# Residue replacements in a minibinder against RecX

The surface of regulatory protein RecX covered by the binder consisted of helices and their connecting loops, with a mixture of nonpolar and charged side chains. The binder was a 63-residue design with two helices.

Target sequence: MPKRRRLPRRVRPRPPRPTRSSKAGAGAVGFESLSLKGRALRLLAGREHSRAELERKLAAHETEPGDLARALDELQAKGFIDERRVVESVMHRRASRLGAARVKQELQTKGIGAEAVAEAIDALRGTEAERAREVWRRKFGEPASDPAGRAKQMRFLVARGFSADVVRRVVMANDEG

Starting binder sequence: MSLADLLIDMIASIRQFLKFLRRVKDLDPELYEYYKKQFKRKVKFYKEEIKKEIERERRERRR

Computed backbone of the complex, before any changes:
Amino acid sequence: MPKRRRLPRRVRPRPPRPTRSSKAGAGAVGFESLSLKGRALRLLAGREHSRAELERKLAAHETEPGDLARALDELQAKGFIDERRVVESVMHRRASRLGAARVKQELQTKGIGAEAVAEAIDALRGTEAERAREVWRRKFGEPASDPAGRAKQMRFLVARGFSADVVRRVVMANDEG
Amino acid sequence: MSLADLLIDMIASIRQFLKFLRRVKDLDPELYEYYKKQFKRKVKFYKEEIKKEIERERRERRR
């Protein structure tokens, strides 16, 4: 049997009474707190979310199998869920402070497709040295005076996901080079 | 949370909500009025939180 076909909750809890939680236009109070669609919209109002993120965050609120998928299908069809916007959101929030390797990891954790991840990482390569230099400037601001200091600076930038080649250039360069 | 931290959070939160609100207007106009009300509530929430933080910082400065 496929592992994904079997939900951990084989015995379904008694479903809540659906009439109030399913009325999209009748009761504005509680709309976001009761329906799967409303809960998803509350999350999306805070930031872009991938479908995979919404599935994880809302799984516990699904009372009938397939209800979450149907709610998310509707939102995705209406354009509230958009993988490209999720990628743009992650890059806007992270790229100024992290190297491509850490951004890749976050995108993969969010379930972004491999092709979209590869495109995002390719776009980040062109700016990685500039971004690493800015992170270096904010944290250290001046060249290290000895090999131990340079190693410390390199470890800091590597930990943030910048490539070894870029880190070496930023920490050890006299000029752009 | 400092007052500066609260203002930064407010600006980021309001900016994101406005992006969402514009999307709702384009994609589901019937929900637009609902989320306009939610925006007003978010602004009111931040107004009250800013007032509380100003008063808290005034009390701490006097200690």
């Amino acid at each position: 049997m496929p592992k994904r076909r079997r939900l951990p909750r084989r015995v379904r809890p008694r479903p809540p009474r659906p009439t109030r939680s399913s009325k999209a236009g009748a009761g504005a109070v509680g709309f976001e707190s009761l329906s799967l669609k409303g809960r998803a919209l509350r999350l999306l109002a805070g930031r872009e979310h991938s479908r995979a993120e919404l599935e994880r965050k809302l799984a516990a609120h699904e009372t009938e199998p397939g209800d979450l998928a149907r709610a998310l299908d509707e939102l995705q069809a209406k354009g509230f869920i958009d993988e490209r916007r999720v990628v743009e959101s992650v890059m806007h929030r992270r790229a100024s402070r992290l190297g491509a390797a850490r951004v890749k990891q976050e995108l993969q954790t969010k379930g972004i497709g491999a092709e979209a991840v590869a495109e995002a990482i390719d776009a980040l390569r062109g700016t990685e040295a500039e971004r690493a230099r800015e992170v270096w400037r904010r944290k250290f601001g001046e060249p290290a005076s000895d090999p131990a200091g340079r190693a410390k600076q390199m470890r800091f930038l590597v930990a943030r996901g910048f490539s070894a080649d870029v880190v070496r250039r930023v920490v050890m360069a006299n000029d752009e080079g | 949370m400092s007052l500066a931290d609260l203002l930064i959070d407010m600006i980021a939160s309001i900016r994101q909500f406005l992006k969402f609100l514009r999307r709702v207007k384009d994609l589901d106009p019937e929900l637009y009025e609902y989320y306009k009300k939610q925006f007003k509530r978010k602004v009111k929430f931040y107004k009250e939180e800013i007032k509380k933080e100003i008063e808290r910082e005034r009390r701490e400065r006097r200690r």

All structures and binding outcomes were predictions, with no affinity measurements behind them. A script chose the replacements, all in the binder, and each mutant was built from and compared with the best design so far, the incumbent.

(1) Phe20Leu and Leu27Glu altered helix 1. The starting design had no reliable placement on RecX, so its residues had no assignable contacts. With these replacements, predicted binding went down. The mutant's placement was also uncertain; losing an aromatic ring and charging a nonpolar position may have left less surface suited to burial.

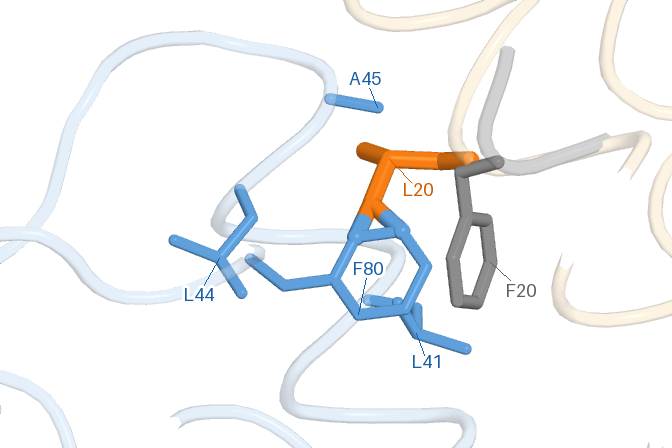
Phe20Leu is shown with the old side chain gray, the new one orange, and RecX Leu41, Leu44, Ala45 and Phe80 blue. In every panel, a dashed line is a polar contact in that particular model; the description keeps to bonds found in a majority of the models.

(2) Arg23Asn and Leu27Arg moved a positive charge about one turn along helix 1. The pair weakened modelled binding to the target. No dependable pose emerged, so the effects of removing one arginine and adding another remained unexplained.

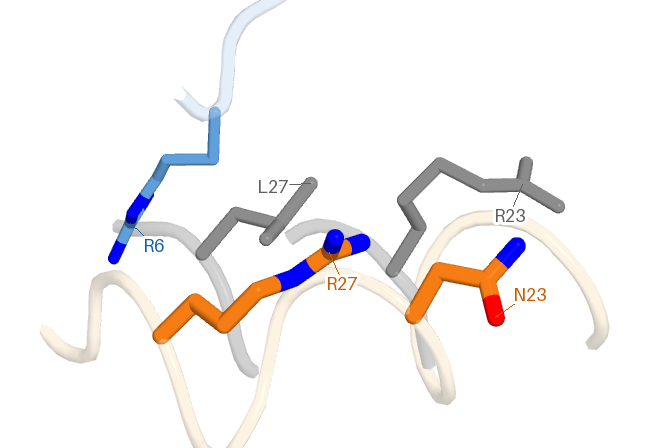
Arg23Asn and Leu27Arg are shown with RecX Arg6.

(3) Phe20His in helix 1 accompanied Tyr34Pro and Tyr35Val in helix 2. In the prediction, this mutant looked like a worse binder than the incumbent. Its contacts were unresolved, but proline lacks a backbone amide hydrogen and could have disrupted helix 2.

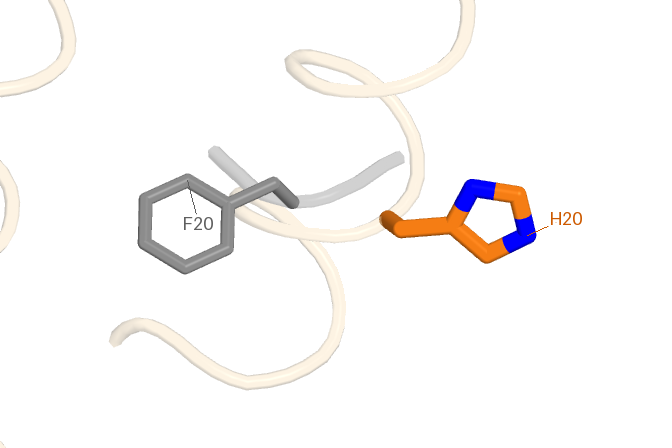
Phe20His is shown, with no RecX residue near enough to draw.

(4) Arg23Gln and Leu27Met in helix 1, with Asp28Asn in the loop, neutralized two charges and introduced a more flexible nonpolar side chain. Computed binding fell. The binder still had no well-defined position, leaving the cause open.

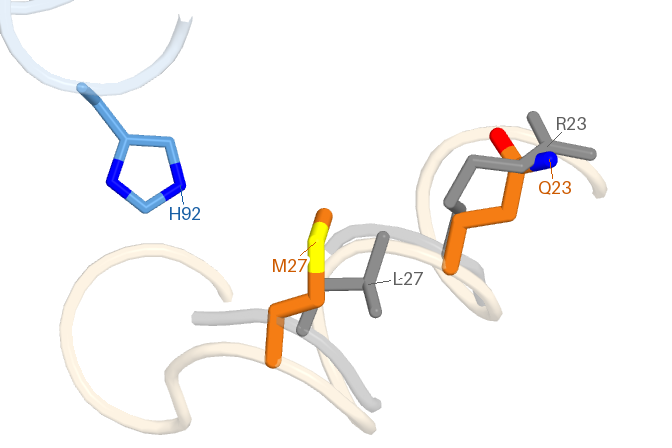
Leu27Met and Arg23Gln are shown with RecX His92.

(5) Arg23Tyr exchanged a charge for an aromatic ring in helix 1, while Leu31Met unbranched a side chain in helix 2. Together they weakened predicted binding. The complex was too uncertain to suggest why.

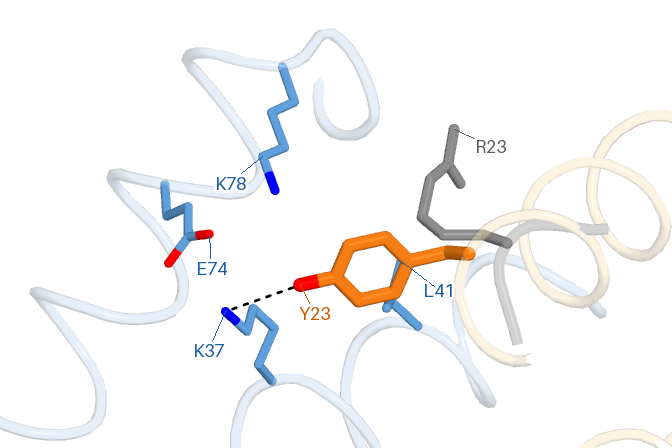
Arg23Tyr is shown with RecX Lys37, Leu41, Glu74 and Lys78.

(6) Gln16Phe, Phe17Met and Phe20Leu removed two rings from helix 1 and added one at a polar position. The mutant was modelled as a poorer binder than the incumbent. Redistributing the hydrophobic bulk produced no credible interface to interpret.

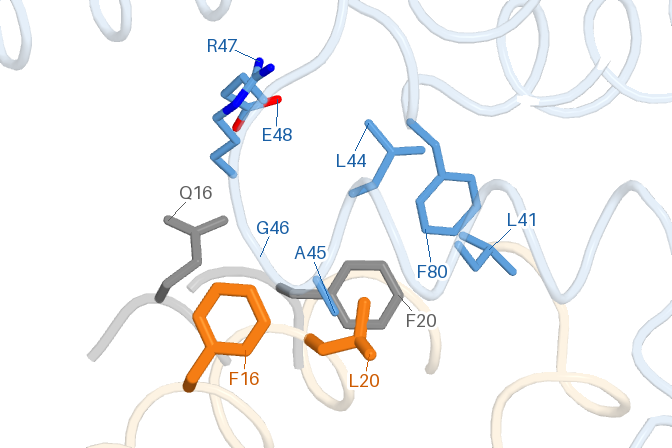
Gln16Phe and Phe20Leu are shown with RecX Leu41, Leu44 through Glu48, and Phe80.

(7) Gln16Leu and Phe20Met put nonpolar side chains in place of an amide and a ring in helix 1. Expected binding declined. Contacts again could not be assigned; as in mutant 6, the loss of the amide, the ring or both might have mattered.

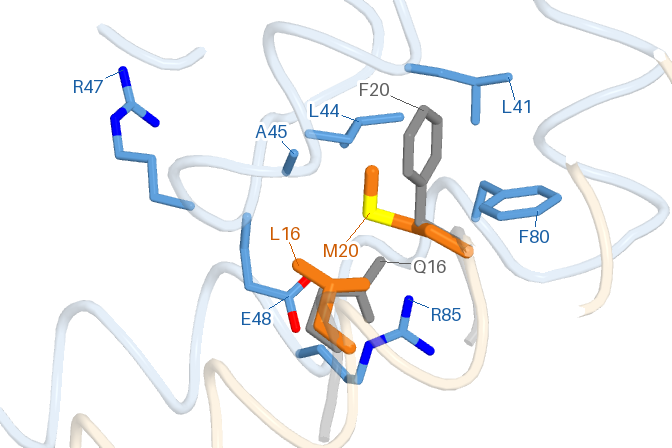
Phe20Met and Gln16Leu are shown with RecX residues including Leu41, Ala45, Arg47 and Phe80.

(8) Phe17Tyr added a hydroxyl in helix 1, Asp28Arg reversed a loop charge, and Gln38Asp placed an acid in helix 2. The combination weakened computed binding. Without a trustworthy pose, no structural cause could be identified.

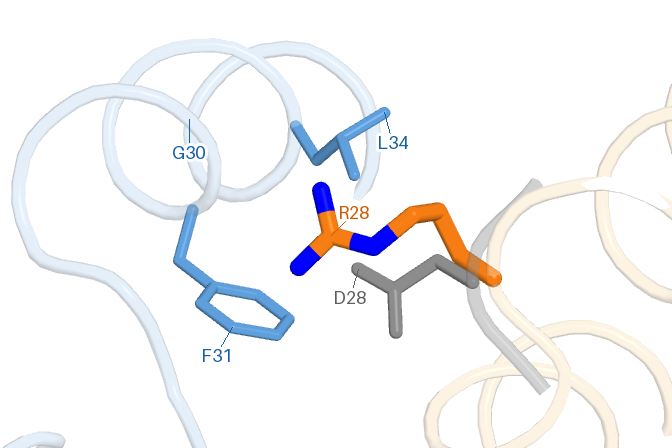
Asp28Arg is shown with RecX Gly30, Phe31 and Leu34.

(9) Ala12Asp and Gln16Asn added a carboxylate and shortened an amide on successive turns of helix 1. This mutant was predicted to be a better binder than the incumbent, and both replacements were carried forward. The binder now adopted a defined pose, in which Asp12 hydrogen-bonded to RecX His92 and Asn16 grazed RecX Gly46 and Arg47. A carboxylate can accept a hydrogen bond where a methyl group cannot, which may have helped position the helix, although neither replacement was tested alone.

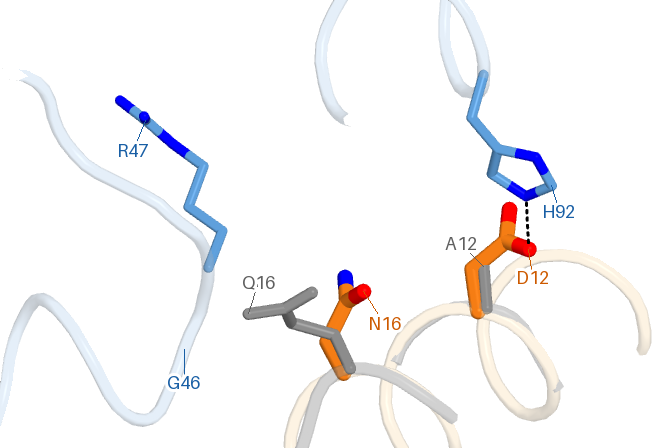
Gln16Asn and Ala12Asp are shown with RecX Gly46, Arg47 and His92.

(10) Val24Leu enlarged a helix 1 residue that rested against RecX Phe80, and Gln38Glu charged a helix 2 position with no persistent target contact. Predicted binding went down. The pose became uncertain, possibly because leucine fitted less well than the compact valine beside the target's ring.

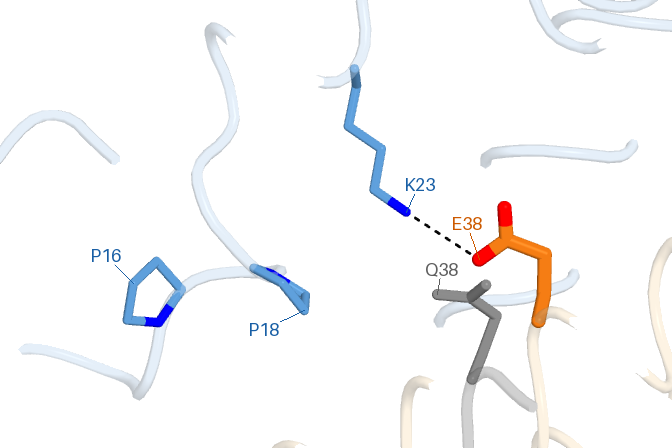
Gln38Glu is shown with RecX Pro16, Pro18 and Lys23.

(11) Phe17Tyr altered a ring lying against RecX Ala45, while Tyr35Ile replaced a helix 2 residue that touched and hydrogen-bonded to RecX Glu32. The pair weakened modelled binding. No reliable placement remained. Isoleucine could not supply the side-chain hydrogen bond, and a hydroxyl at position 17 may have suited its nonpolar neighbor poorly.

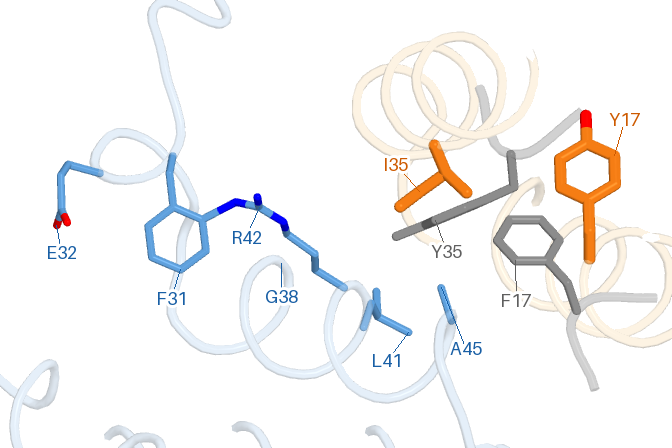
Tyr35Ile and Phe17Tyr are shown with RecX residues including Glu32, Arg42 and Ala45.

(12) Asn16Gly removed the side chain that brushed RecX Gly46 and Arg47, and Val24Phe enlarged the one meeting RecX Phe80. In the prediction, the mutant looked like a much worse binder than the incumbent. Its pose was unresolved. Glycine may have loosened helix 1, and phenylalanine, like leucine before it, may have crowded position 24.

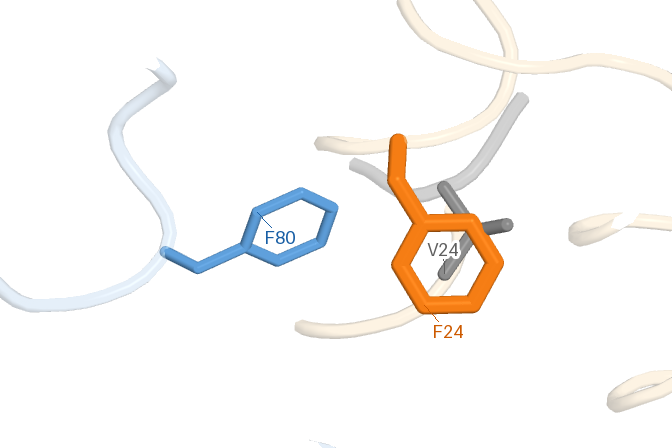
Val24Phe is shown on the earlier design's pose, beside RecX Phe80.

(13) Arg23Gln replaced an arginine that formed a salt bridge with RecX Glu48 while lying against the similarly charged RecX Arg85. Glu48Thr changed the binder's own Glu48, in helix 2, which had no consistent target partner. Computed binding dropped sharply. The defined pose was lost, suggesting that the salt bridge outweighed any repulsion, though threonine could also have destabilized helix 2.

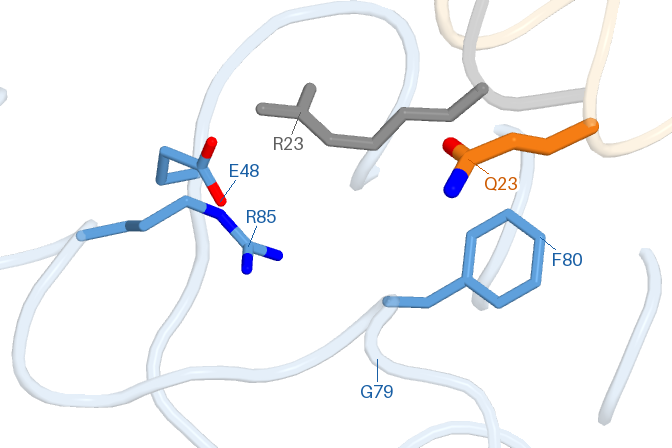
Arg23Gln is shown with RecX Glu48, Gly79, Phe80 and Arg85.

(14) Asp9Glu and Gln38Glu changed positions without lasting target contacts, while Phe20Leu replaced a ring nestled among RecX Leu41, Leu44, Ala45 and Phe80. The set greatly weakened predicted binding. The mutant could not be placed reliably, plausibly because leucine filled this hydrophobic patch less completely.

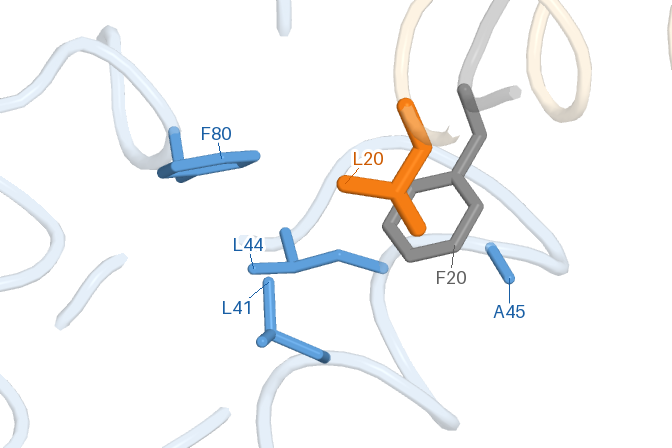
Phe20Leu is shown with RecX Leu41, Leu44, Ala45 and Phe80.

(15) Phe20Leu, at the same patch, was paired with Phe45Tyr, at a helix 2 position touching RecX Pro15. This mutant was modelled as a far poorer binder than the incumbent. Its contacts were indeterminate. Two large losses sharing Phe20Leu pointed to the missing ring, without isolating it.

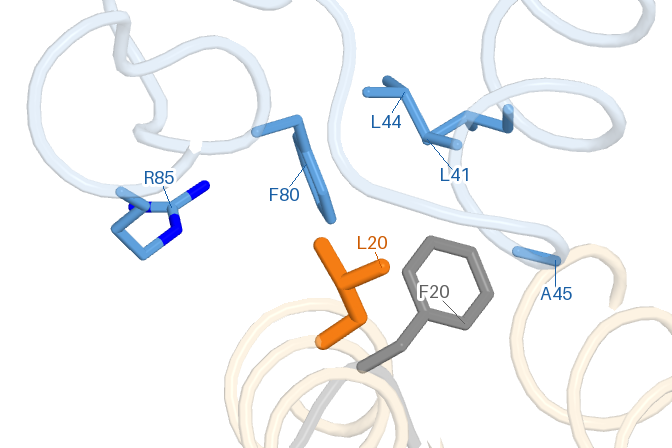
Phe20Leu is shown with RecX Leu41, Leu44, Ala45, Phe80 and Arg85.

(16) Tyr35Arg and Phe45Trp replaced the helix 2 residues contacting RecX Glu32 and Pro15, respectively. Expected binding fell steeply. No clear pose survived. As in mutant 11, removing Tyr35 may have cost aromatic packing and a hydrogen bond, although the bulky tryptophan could also have interfered.

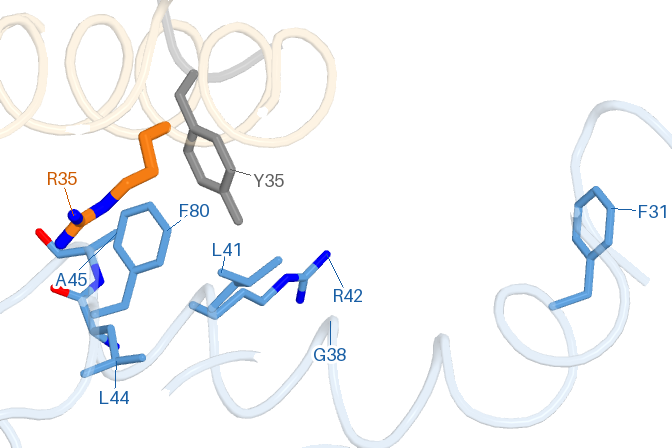
Tyr35Arg is shown with RecX residues including Phe31, Leu41, Arg42 and Ala45.

(17) Asp9Glu and Gln38Glu, at positions without stable target partners, accompanied Leu27Tyr, which replaced a helix 1 leucine lying against RecX Lys78 and Phe80. The set greatly strengthened predicted binding, and all three were carried forward. Tyr27 kept those contacts, reached RecX Leu75 and hydrogen-bonded to RecX Glu74, whereas neither new glutamate engaged the target consistently. The pose shifted, bringing binder Asp5 into a salt bridge with RecX Arg97 and binder Asn16 into hydrogen bonds with the backbone of RecX Ala45 and Gly46. Tyrosine, offering a ring for packing and a hydroxyl for the acid, seemed the likeliest contributor, especially as both glutamates had also appeared in mutant 14, but it was not tested alone.

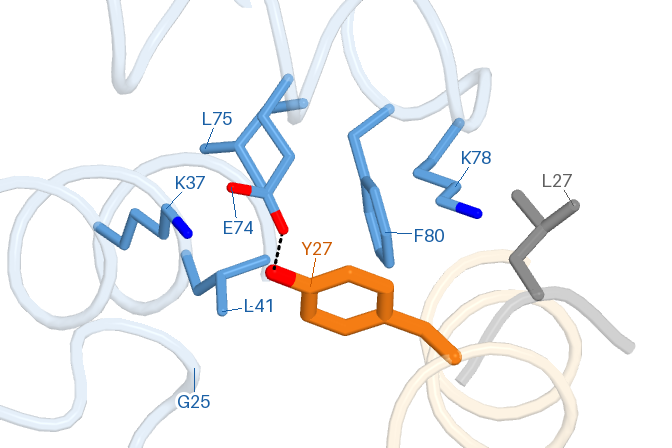
Leu27Tyr is shown with RecX residues including Glu74, Leu75, Lys78 and Phe80.

(18) Ile8Gln replaced a helix 1 residue that skimmed RecX Arg97, and Phe45Tyr altered a ring that no longer had a regular target contact. The mutant was predicted to be a better binder than the incumbent, and both replacements were retained. The pose shifted again, with Gln8 lightly touching RecX His92 and Tyr45 finding no lasting partner. These contacts did not explain the gain; more polar side chains may simply have suited positions outside the main interface.

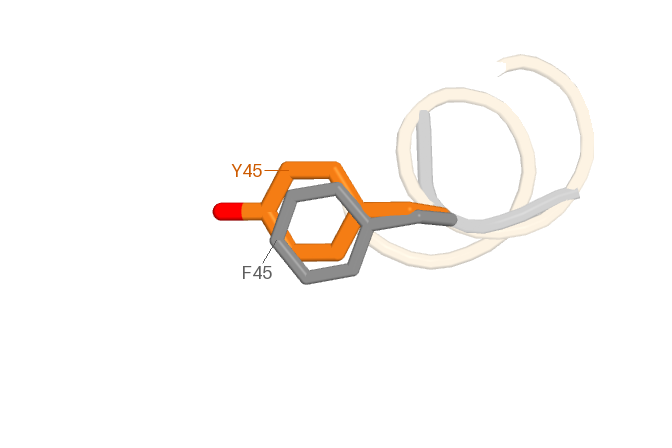
Phe45Tyr is shown, with no RecX residue near enough to draw.

Mutant 18 was the best design overall, with a confidently modelled interface and far better predicted binding than the start. It carried Ile8Gln, Asp9Glu, Ala12Asp, Gln16Asn, Leu27Tyr, Gln38Glu and Phe45Tyr.

Final binder sequence: MSLADLLQEMIDSIRNFLKFLRRVKDYDPELYEYYKKEFKRKVKYYKEEIKKEIERERRERRR

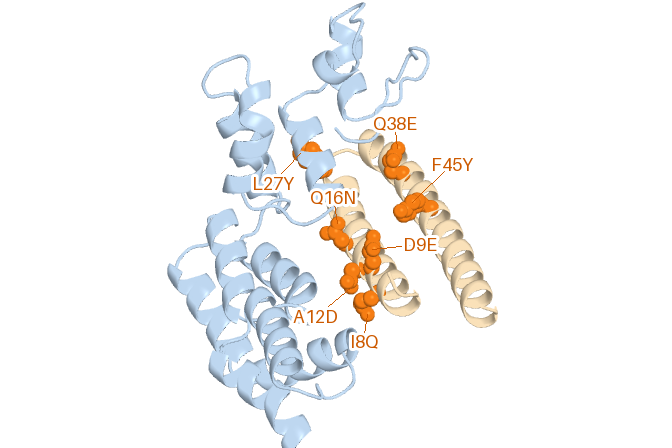
The final complex is shown with RecX pale blue, the binder pale orange, and side chains differing from the start as orange spheres.

The predictions favored an interface carried mainly by helix 1. Its nonpolar center comprised aromatic Phe20 against RecX Leu41, Leu44, Ala45 and Phe80, flanked by binder Phe17 on RecX Ala45 and compact binder Val24 on RecX Phe80. Around it, they favored matched polar groups: an acid at position 12 for RecX His92, a short amide at 16 for the backbone of RecX Ala45 and Gly46, arginine at 23 for RecX Glu48, and tyrosine at 27 for RecX Glu74 and its neighbors. From helix 2, Tyr35 ultimately hydrogen-bonded to the backbone of RecX Arg42 and rested on RecX Ala45.

Because replacements always came in groups, these preferences remained inferences. Within that limit, the predictions favored avoiding smaller or polar residues at binder position 20, extra bulk at 24, a charge at 27, glycine or hydrophobic residues at 16, and the loss of Phe17, Arg23 or Tyr35.